# Residue replacements in a minibinder against a rosid importin domain protein

The target was an importin N-terminal domain-containing protein from rosids, possibly a single domain of it.

Target sequence: MLLELFSFINTRYYGDILRGLFPLFGESEPDDAVRDNAAGAVARMIMAHPPSVPLNQVLPVFLKALPLKEDREESMAVYSCVSTLVLSSNQQILALVPELINLFAQVVVSPVETPEVKAQVGRAFSHLISLYGHQMQPLLSNLSPAHASALAAFAPKS

Starting binder sequence: PSVLENNFGVIIPVLNALKKKAPEKDKQFYQDMIDKADAARDDPEKIDQQLEELAVVIQRAAREAQ

Folding the sequences together gives this model.
């Protein structure tokens, strides 16, 4: 028997859960820990079964909830989710490149995020550079010198 | 990264958020749900039942917060 056939995650209730989660990771949630935990849950639902999550509606709110502020236990799940979507060229997340660049800059300069998390973000940034090249220059020019310098370490330049 | 193996990984962060949001008098209810999920984490059928329960709970909590 193929118990590990293609480990199907039951996503029947994801719609209900997402509707309840929306106020917990949106701009109206003042508690950073609540928002961070909610973001971690959303990231795990996306990675479990992307079609069960309406990414065009969720991703703008999800990215505005980031960077994580308090609950670092969610970092790998959240930033791996973002990185995976970027690396797979997911069209919904690629519609949000300005938001991604701002997020990546904040993560790579973070004094509390791990090198592993920063590497995940760096790979995603490198992929965006490979996709868009010089078209990203206005976005990079809008960053502070510190943010731009930190991101440059991950660019596939020479 | 790896794919989520079962919904335990969704249930726990949702319950953590709800517990942190809840008034003190209600925090034990959410902790009891966390403990129940912990005890059943290797049982996909029980975890899926708990996901259904969670969907009801979070919808109610969201309505009451409005």
């Amino acid at each position: 028997m193929l118990l590990e056939l293609f480990s199907f995650i039951n996503t029947r209730y994801y719609g209900d859960i997402l509707r309840g989660l929306f106020p917990l990771f949106g701009e109206s949630e003042p508690d950073d820990a609540v928002r961070d935990n909610a973001a971690g849950a959303v990231a795990r639902m996306i990675m479990a079964h992307p079609p069960s999550v309406p990414l065009n509606q969720v991703l703008p709110v999800f990215l505005k909830a980031l960077p994580l502020k308090e609950d670092r236990e969610e970092s790998m799940a959240v930033y791996s989710c973002v990185s995976t979507l970027v690396l797979s060229s997911n069209q919904q997340i690629l519609a949000l490149v300005p938001e991604l660049i701002n997020l990546f800059a904040q993560v790579v300069v973070s004094p509390v995020e791990t090198p592993e998390v920063k590497a995940q973000v760096g790979r995603a940034f490198s992929h965006l550079i490979s996709l868009y090249g010089h078209q990203m220059q206005p976005l990079l020019s809008n960053l502070s010198p510190a943010h731009a310098s930190a991101l440059a370490a991950f660019a596939p330049k020479s | 990264p790896s794919v989520l193996e079962n919904n335990f990984g969704v249930i726990i962060p949702v319950l953590n958020a709800l517990k942190k949001k809840a008034p003190e008098k209600d925090k034990q209810f959410y902790q009891d749900m966390i403990d129940k999920a912990d005890a059943a984490r290797d049982d996909p059928e029980k975890i899926d039942q708990q996901l259904e329960e969670l969907a009801v709970v979070i919808q109610r909590a969201a309505r009451e917060a409005q």

Everything said here about structures and binding comes from computed predictions, not from measurement.

## Round 1: p.Glu52Asp and p.Ala55Trp

Together, p.Glu52Asp and p.Ala55Trp were predicted to diminish binding greatly, and the starting design was kept. Both positions lay in binder helix 3, against target Tyr13, to which Glu52 had made a hydrogen bond. The shorter Asp52 lost that bond and only grazed target Phe6. Trp55 spread over target Asn10, Tyr13 and Ile17, but the binder shifted, and its Asn7 lost a hydrogen bond to target Tyr14. The bulky ring may have gained its contacts by displacing the binder.

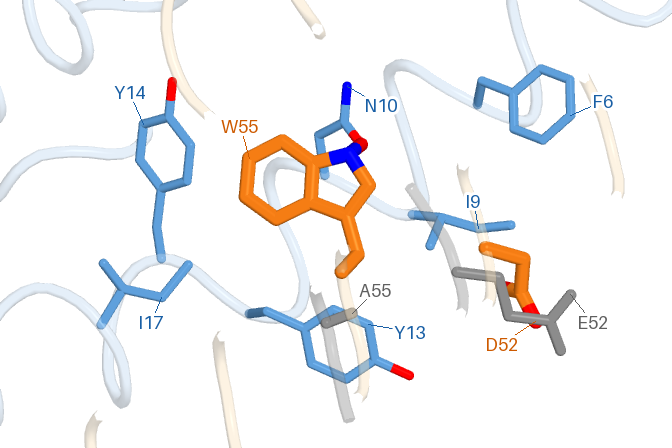
The p.Ala55Trp and p.Glu52Asp sites near target Asn10, Tyr13 and Ile17, with the old binder laid onto the new pose (old side chains gray, new ones orange, target residues blue). These views use one predicted model apiece and draw its polar contacts as dashes; the description keeps to bonds found in a majority of the models.

## Round 2: p.Lys21Arg and p.Ile58Gly

The binder carrying p.Lys21Arg and p.Ile58Gly was far less likely to bind, by the model, and was dropped. Arg21, in helix 1, preserved the salt bridge to target Glu29 but leaned on target Leu24 instead of Val34. In helix 3, Ile58 had covered target Ile17, Gly20 and Leu21, whereas Gly58 hardly reached the target. Glycine leaves such a hydrophobic patch unfilled and destabilizes helices, making it the likelier cause.

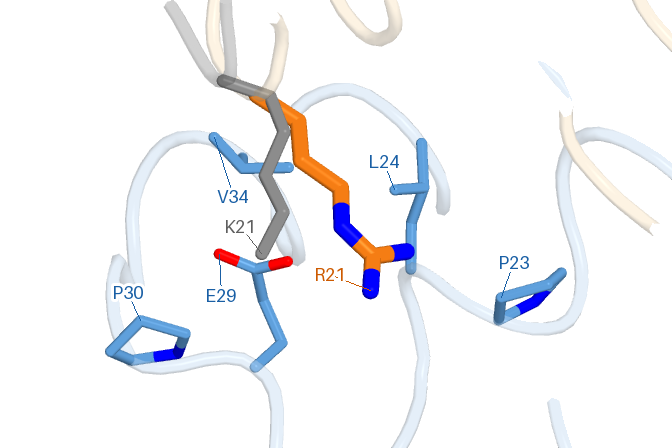
The p.Lys21Arg site with target Leu24, Glu29 and Val34.

## Round 3: p.Leu51Glu and p.Ala62Arg

With p.Leu51Glu and p.Ala62Arg, the design was expected to be a much weaker binder and was set aside. The model could not place it reliably. Leu51 had rested against target Tyr13, Tyr14 and Ile17, a largely nonpolar surface where a carboxylate would be costly to bury. Ala62 had only brushed target Gly20 and Pro23, and arginine may have been too large there.

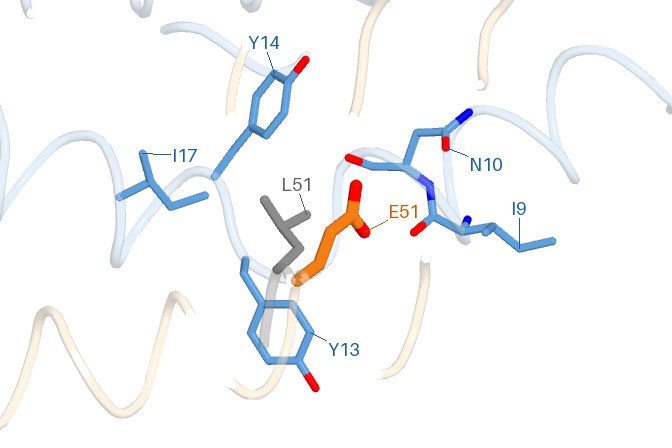
The p.Leu51Glu site with target Tyr13, Tyr14 and Ile17.

## Round 4: p.Ala17Lys and p.Ile58Val

The pair p.Ala17Lys and p.Ile58Val was expected to hurt badly and was not kept. No dependable binding arrangement emerged. Ala17, in helix 1, had been in light contact with target Leu24, Val34, Asn37 and Ala38, where a long, charged lysine might not fit. Val58 removed only one carbon from a hydrophobic contact, but the two effects could not be separated in this round.

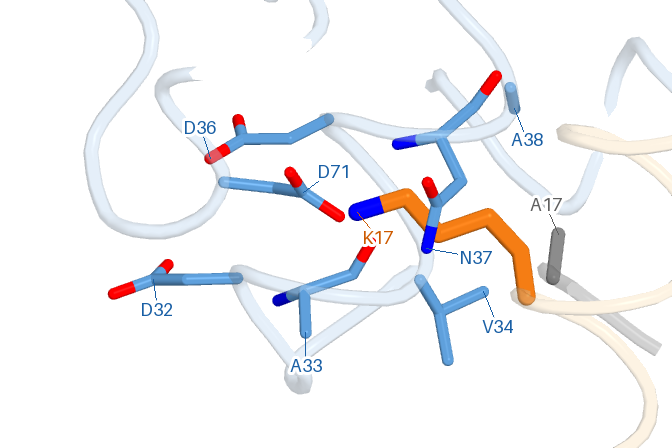
The p.Ala17Lys variant laid onto the earlier design's pose, near target Val34, Asn37 and Ala38.

## Round 5: p.Asn16Arg and p.Ala55Leu

Introducing p.Asn16Arg and p.Ala55Leu was predicted to diminish binding sharply, so neither was retained. The binder's position became uncertain. Its Asn16 had merely skimmed target Asn37, while Ala55 had sat directly against target Tyr13. As with tryptophan in round 1, a larger residue at 55 may have crowded this surface, although Arg16 could also have contributed.

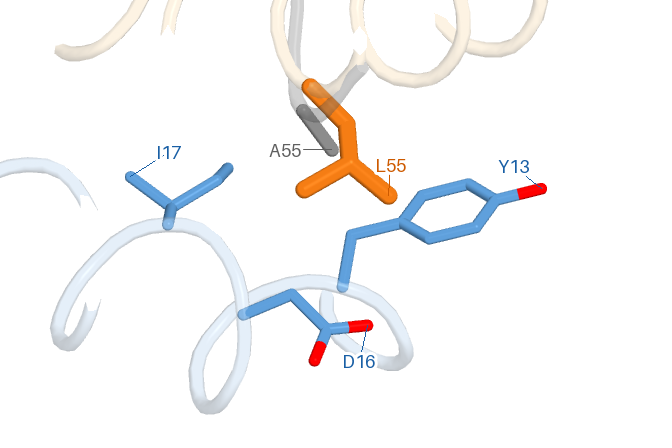
The p.Ala55Leu site with target Tyr13, Asp16 and Ile17.

## Round 6: p.Val14Phe and p.Gln59Asn

By the model, p.Val14Phe with p.Gln59Asn made the design much less likely to bind, and it was discarded. No trustworthy complex was obtained. Binder Val14 had met target Leu21, and Gln59 had met target Asp16. Both replacements kept the general chemistry but changed the size, so the phenyl ring may have been too big or the asparagine too short.

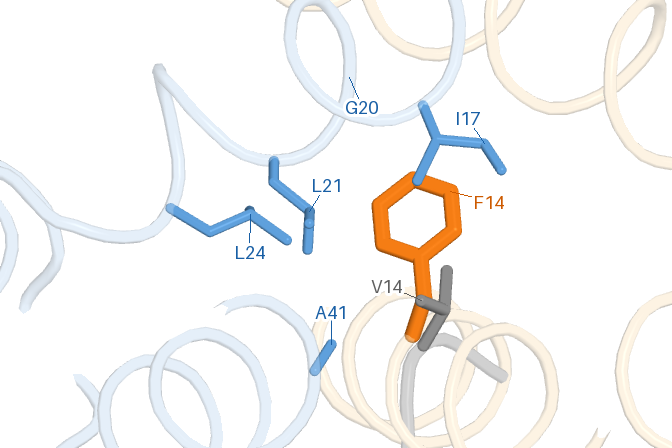
The p.Val14Phe site with target Ile17, Leu21, Leu24 and Ala41.

## Round 7: p.Pro1Gln and p.Arg63Lys

Predicted binding was essentially unchanged by p.Pro1Gln and p.Arg63Lys, and the starting sequence remained the best design so far. Neither the binder's N-terminal residue nor position 63 in helix 3 held a lasting target contact, before or after, which probably explained the indifference.

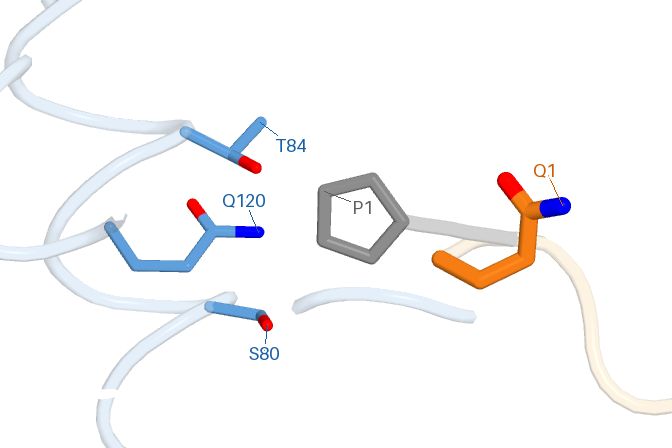
The p.Pro1Gln site with target Ser80, Thr84 and Gln120.

## Round 8: p.Lys20Glu and p.Glu52Asp

A far weaker binder was expected from p.Lys20Glu and p.Glu52Asp, and they were not adopted. The model found no convincing placement. Binder Lys20 had lain against target Ala33, in a region flanked by acidic residues that could repel a glutamate. Asp52 had already failed to keep the hydrogen bond to target Tyr13 in round 1, so either replacement might have been responsible.

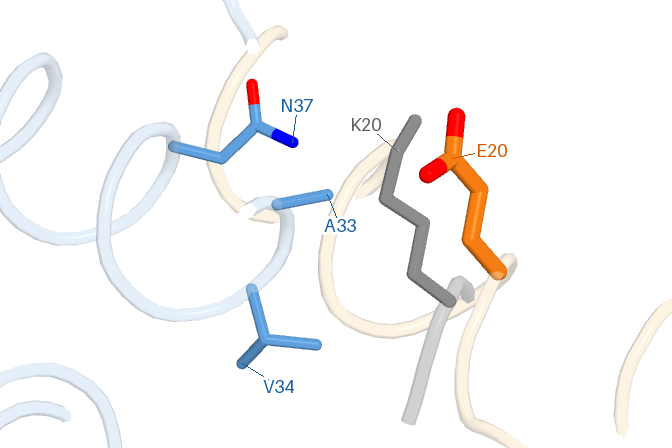
The p.Lys20Glu variant laid onto the earlier design's pose, near target Ala33, Val34 and Asn37.

## Round 9: p.Leu54Val and p.Ile58Val

The combination of p.Leu54Val and p.Ile58Val was predicted to boost binding and became the best design so far. Val58 still covered target Ile17, Gly20 and Leu21, while position 54 had no persistent contact with either side chain. Binder Ala62 now settled against target Gly20 and Pro23, and Pro13 reached target Gly40, although Lys21 lost its close packing with target Glu29. The smaller residues may have let helix 3 sit closer. Since valine was tolerated at 58 here, Lys17 became the main suspect for round 4.

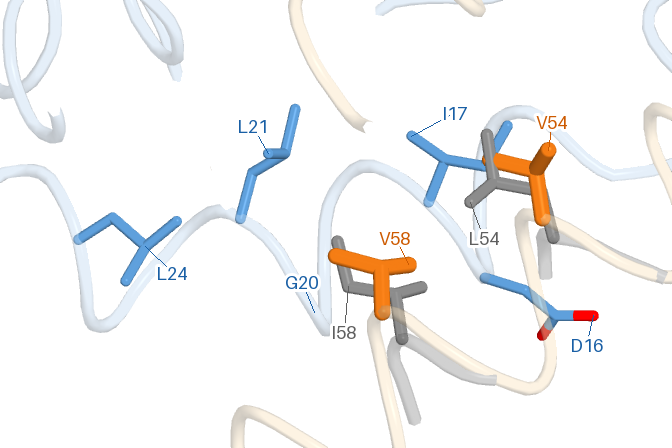
The p.Ile58Val and p.Leu54Val sites with target Ile17, Gly20 and Leu21.

## Round 10: p.Asn6Leu and p.Gln50Met

Adding p.Asn6Leu and p.Gln50Met made the design more likely to bind, by the model, and both were carried forward. In helix 1, Asn6 had scarcely met target Ile9, whereas Leu6 nestled against target Arg44, Met47 and Ala48. Their nonpolar portions suit leucine, a plausible source of the gain, though it was not tested alone. Position 50 made no stable contact in either form. Elsewhere, binder Asp48 traded packing with target Asn10 for a salt bridge to Arg12, and binder Leu51 lost contact with target Ile17.

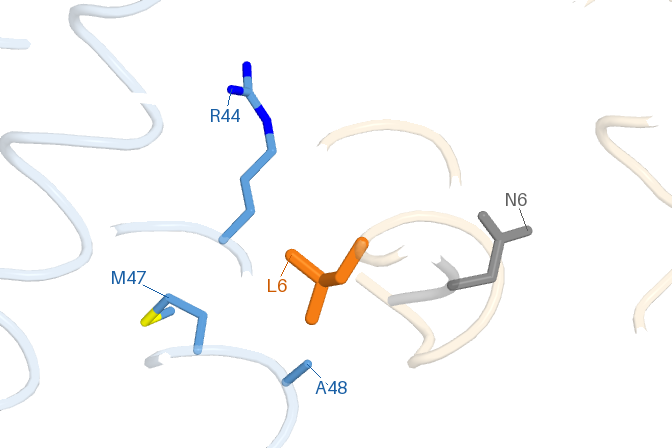
The p.Asn6Leu site with target Arg44, Met47 and Ala48, with the old binder laid onto the new pose.

## Round 11: p.Ala17Tyr and p.Glu52Val

The replacements p.Ala17Tyr and p.Glu52Val were expected to hurt severely and were rejected. The complex could not be modelled with confidence. Binder Ala17 by now sat against target Val34, probably leaving little room for an aromatic ring. Val52 also could not supply the hydrogen bond that glutamate had made with target Tyr13.

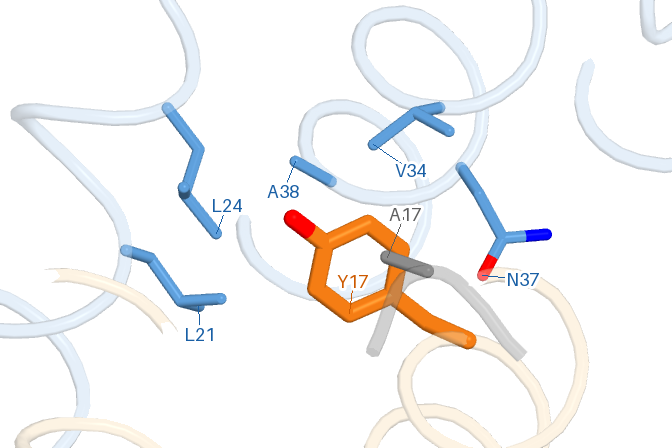
The p.Ala17Tyr site with target Leu24, Val34, Asn37 and Ala38.

## Round 12: p.Leu51Arg and p.Gln59Glu

Binding was predicted to diminish steeply with p.Leu51Arg and p.Gln59Glu, leaving the round 10 design in place. The variant had no well-defined position on the target. Arg51 put a charge where leucine had met target Tyr13, close in sequence to the target's own Arg12. Glu59 replaced a neutral amide beside target Asp16 with a like charge. Either change could have been unfavorable.

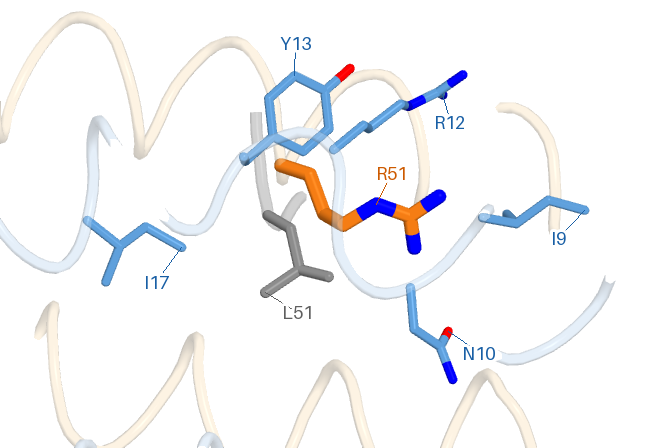
The p.Leu51Arg site with target Arg12, Tyr13 and Ile17.

## Round 13: p.Ala17Val and p.Ala62Phe

The variant with p.Ala17Val and p.Ala62Phe was expected to be a considerably weaker binder and went no further. Val17 touched target Asn37 instead of Val34, and Phe62 kept target Gly20 but exchanged Pro23 for Leu24. Binder Leu6 lost its contacts with target Arg44, Met47 and Ala48, while Pro1 reached target His49. Extra bulk at the two alanine sites may have tilted the binder enough to undo a distant contact.

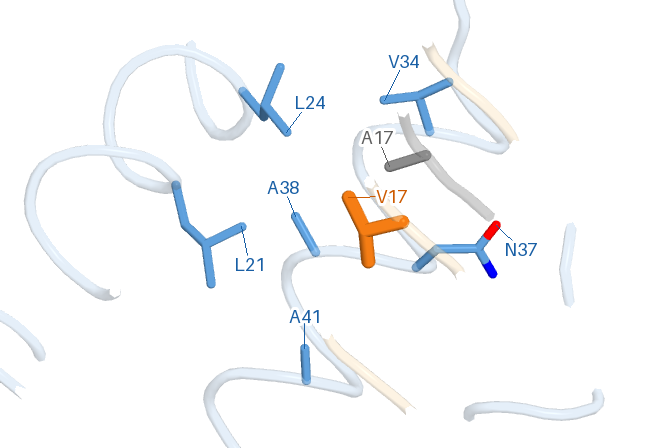
The p.Ala17Val site with target Leu24, Val34 and Asn37.

## Round 14: p.Pro13Ser and p.Asn16His

Making p.Pro13Ser and p.Asn16His was expected to help, and this became the best design so far. Binder Pro13 had rested on target Asn37 and Ala41. Ser13 kept the Ala41 contact and formed hydrogen bonds with target Arg44 and Glu74. A small hydroxyl suited these charged neighbors, and removing proline may also have steadied helix 1. His16, like the asparagine, only brushed target Asn37, so the contacts pointed to serine without isolating its effect.

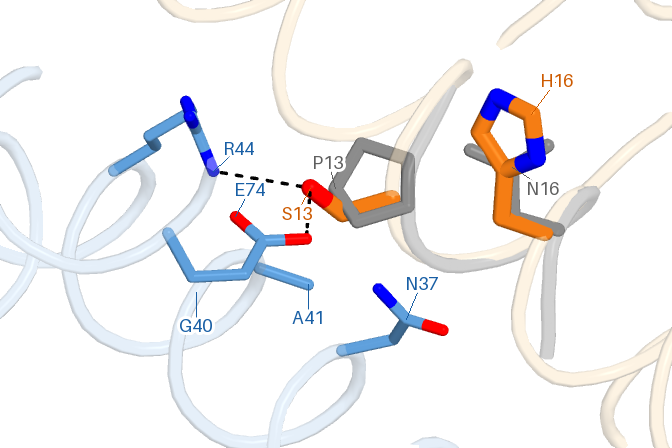
The p.Pro13Ser and p.Asn16His sites with target Asn37, Ala41, Arg44 and Glu74.

## Round 15: p.Val3Ile and p.Leu51Ile

With p.Val3Ile and p.Leu51Ile, the design was about as likely to bind as before, by the model, and neither was kept. Ile51 preserved the contact with target Tyr13, consistent with a preference for an aliphatic side chain. Ile3 gave up valine's contact with target Asn10 and only grazed Ala48. Binder Ala55 gained target Ile17, but Asn7 lost its bond to the target Asn10 backbone and Asp48 lost its salt bridge, at no evident net cost.

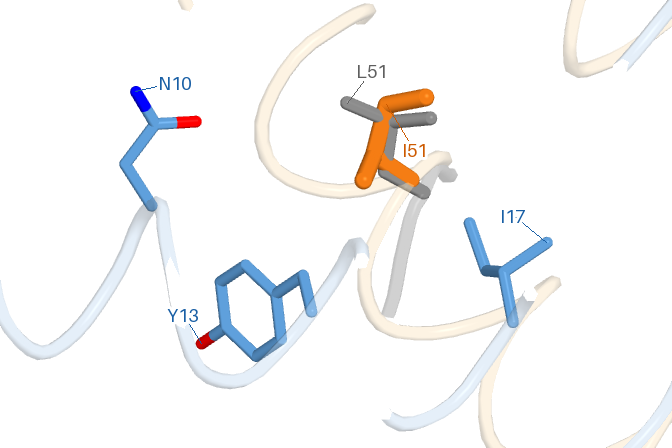
The p.Leu51Ile site with target Asn10, Tyr13 and Ile17.

## Round 16: p.Glu52Ile and p.Val54Ala

Neither help nor harm was expected from p.Glu52Ile with p.Val54Ala, so the round 14 design stood. Ile52 stayed against target Tyr13 without the hydrogen bond, and Ala54 lost valine's faint contact with target Ile17. Binder Val3 and Asn7 also lost contacts with target Asn10. The hydrogen bond at 52 thus appeared dispensable, at least where packing remained, which shifted suspicion for round 11 toward Tyr17.

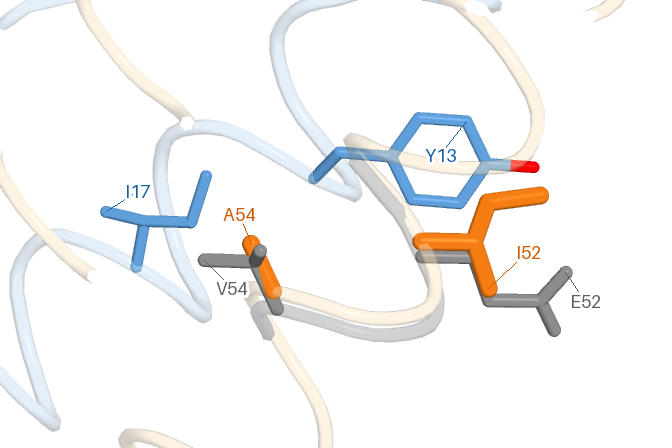
The p.Glu52Ile and p.Val54Ala sites with target Tyr13 and Ile17.

## Round 17: p.Asn7Trp and p.Ala55Trp

The double replacement p.Asn7Trp and p.Ala55Trp was predicted to diminish binding and was not taken forward. Trp7 lay against target Asn10, Tyr14 and Ala48, but lacked asparagine's hydrogen bonds to the Asn10 backbone and Tyr14. Trp55 turned light contacts with target Tyr13, Asp16 and Ile17 into firm ones and hydrogen-bonded to Asp16. However, binder Asp48 lost its salt bridge, and Ala17 lost target Asn37. The added bulk apparently did not repay what it disturbed.

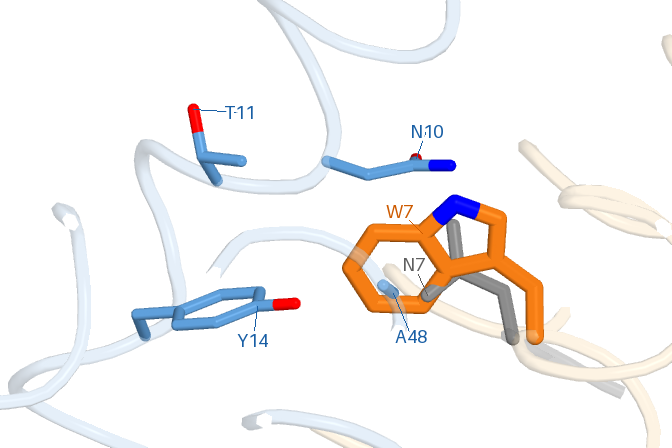
The p.Asn7Trp site with target Asn10, Tyr14 and Ala48.

## Round 18: p.Leu6Gln and p.Ser13Pro

A weaker binder was expected with p.Leu6Gln and p.Ser13Pro, and both were left out. Gln6 retained target Ala48 but lost Arg44 and Met47. Pro13 returned to target Asn37 and Ala41, without the hydrogen bonds to Arg44 and Glu74. Binder Asp48 lost its salt bridge, while Leu51 gained target Asn10 and Tyr14. This supported the proposed roles of Leu6 and Ser13, without showing which mattered more.

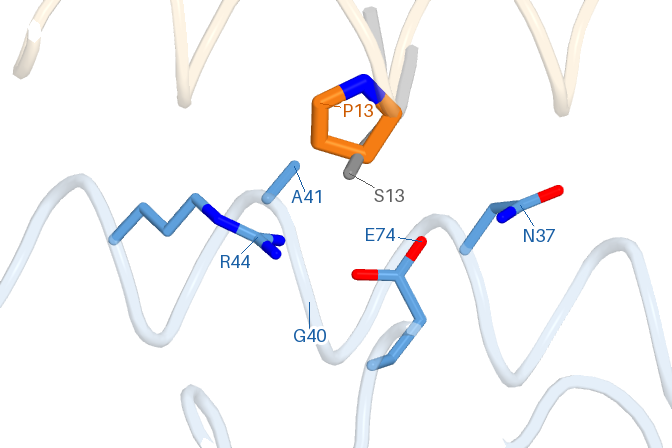
The p.Ser13Pro site with target Asn37, Ala41, Arg44 and Glu74.

## The final design

The best design overall came from round 14 and carried p.Asn6Leu, p.Pro13Ser, p.Asn16His, p.Gln50Met, p.Leu54Val and p.Ile58Val. It was expected to be a far stronger binder than the starting design, and its interface was predicted with confidence.

Final binder sequence: PSVLELNFGVIISVLHALKKKAPEKDKQFYQDMIDKADAARDDPEKIDQMLEEVAVVVQRAAREAQ

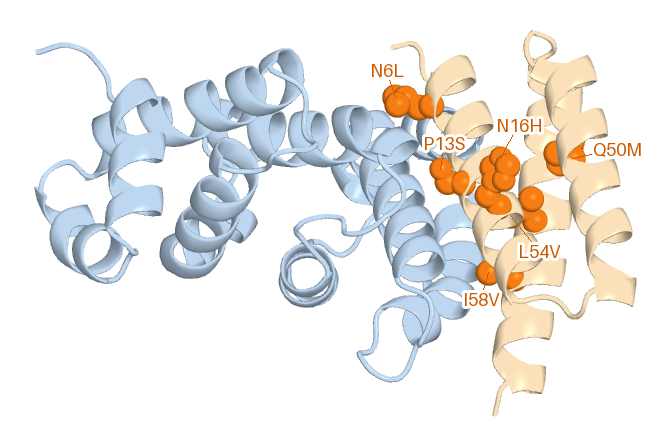
The whole final complex, with the target pale blue, the binder pale orange and the side chains that differ from the start as orange spheres.

## What this target wants from a binder

The predictions favored an interface carried by binder helices 1 and 3, with modestly sized hydrophobic side chains. In helix 1, Leu6 met target Arg44, Met47 and Ala48, Val10 met target Arg44 and Met45, and Val14 met target Leu21. In helix 3, leucine or isoleucine at 51 suited target Tyr13, as did glutamate or isoleucine at 52, and Val58 covered target Gly20 and Leu21.

The favored polar residues had matching partners. Binder Asn7 hydrogen-bonded to target Tyr14 and the Asn10 backbone, and Ser13 to target Arg44 and Glu74. Binder Lys20, Lys21 and Asp48 formed salt bridges with target Asp71, Glu29 and Arg12, respectively, while neutral Gln59 lay beside target Asp16.

The predictions also favored keeping alanine at binder positions 17, 55 and 62, where every enlargement belonged to a variant expected to bind less well. They argued against aromatic bulk at 7 and 14, charge at 51, acids at 20 and 59, aspartate at 52 and glycine at 58. Because every replacement was made in a pair, these preferences remained inferences about individual positions.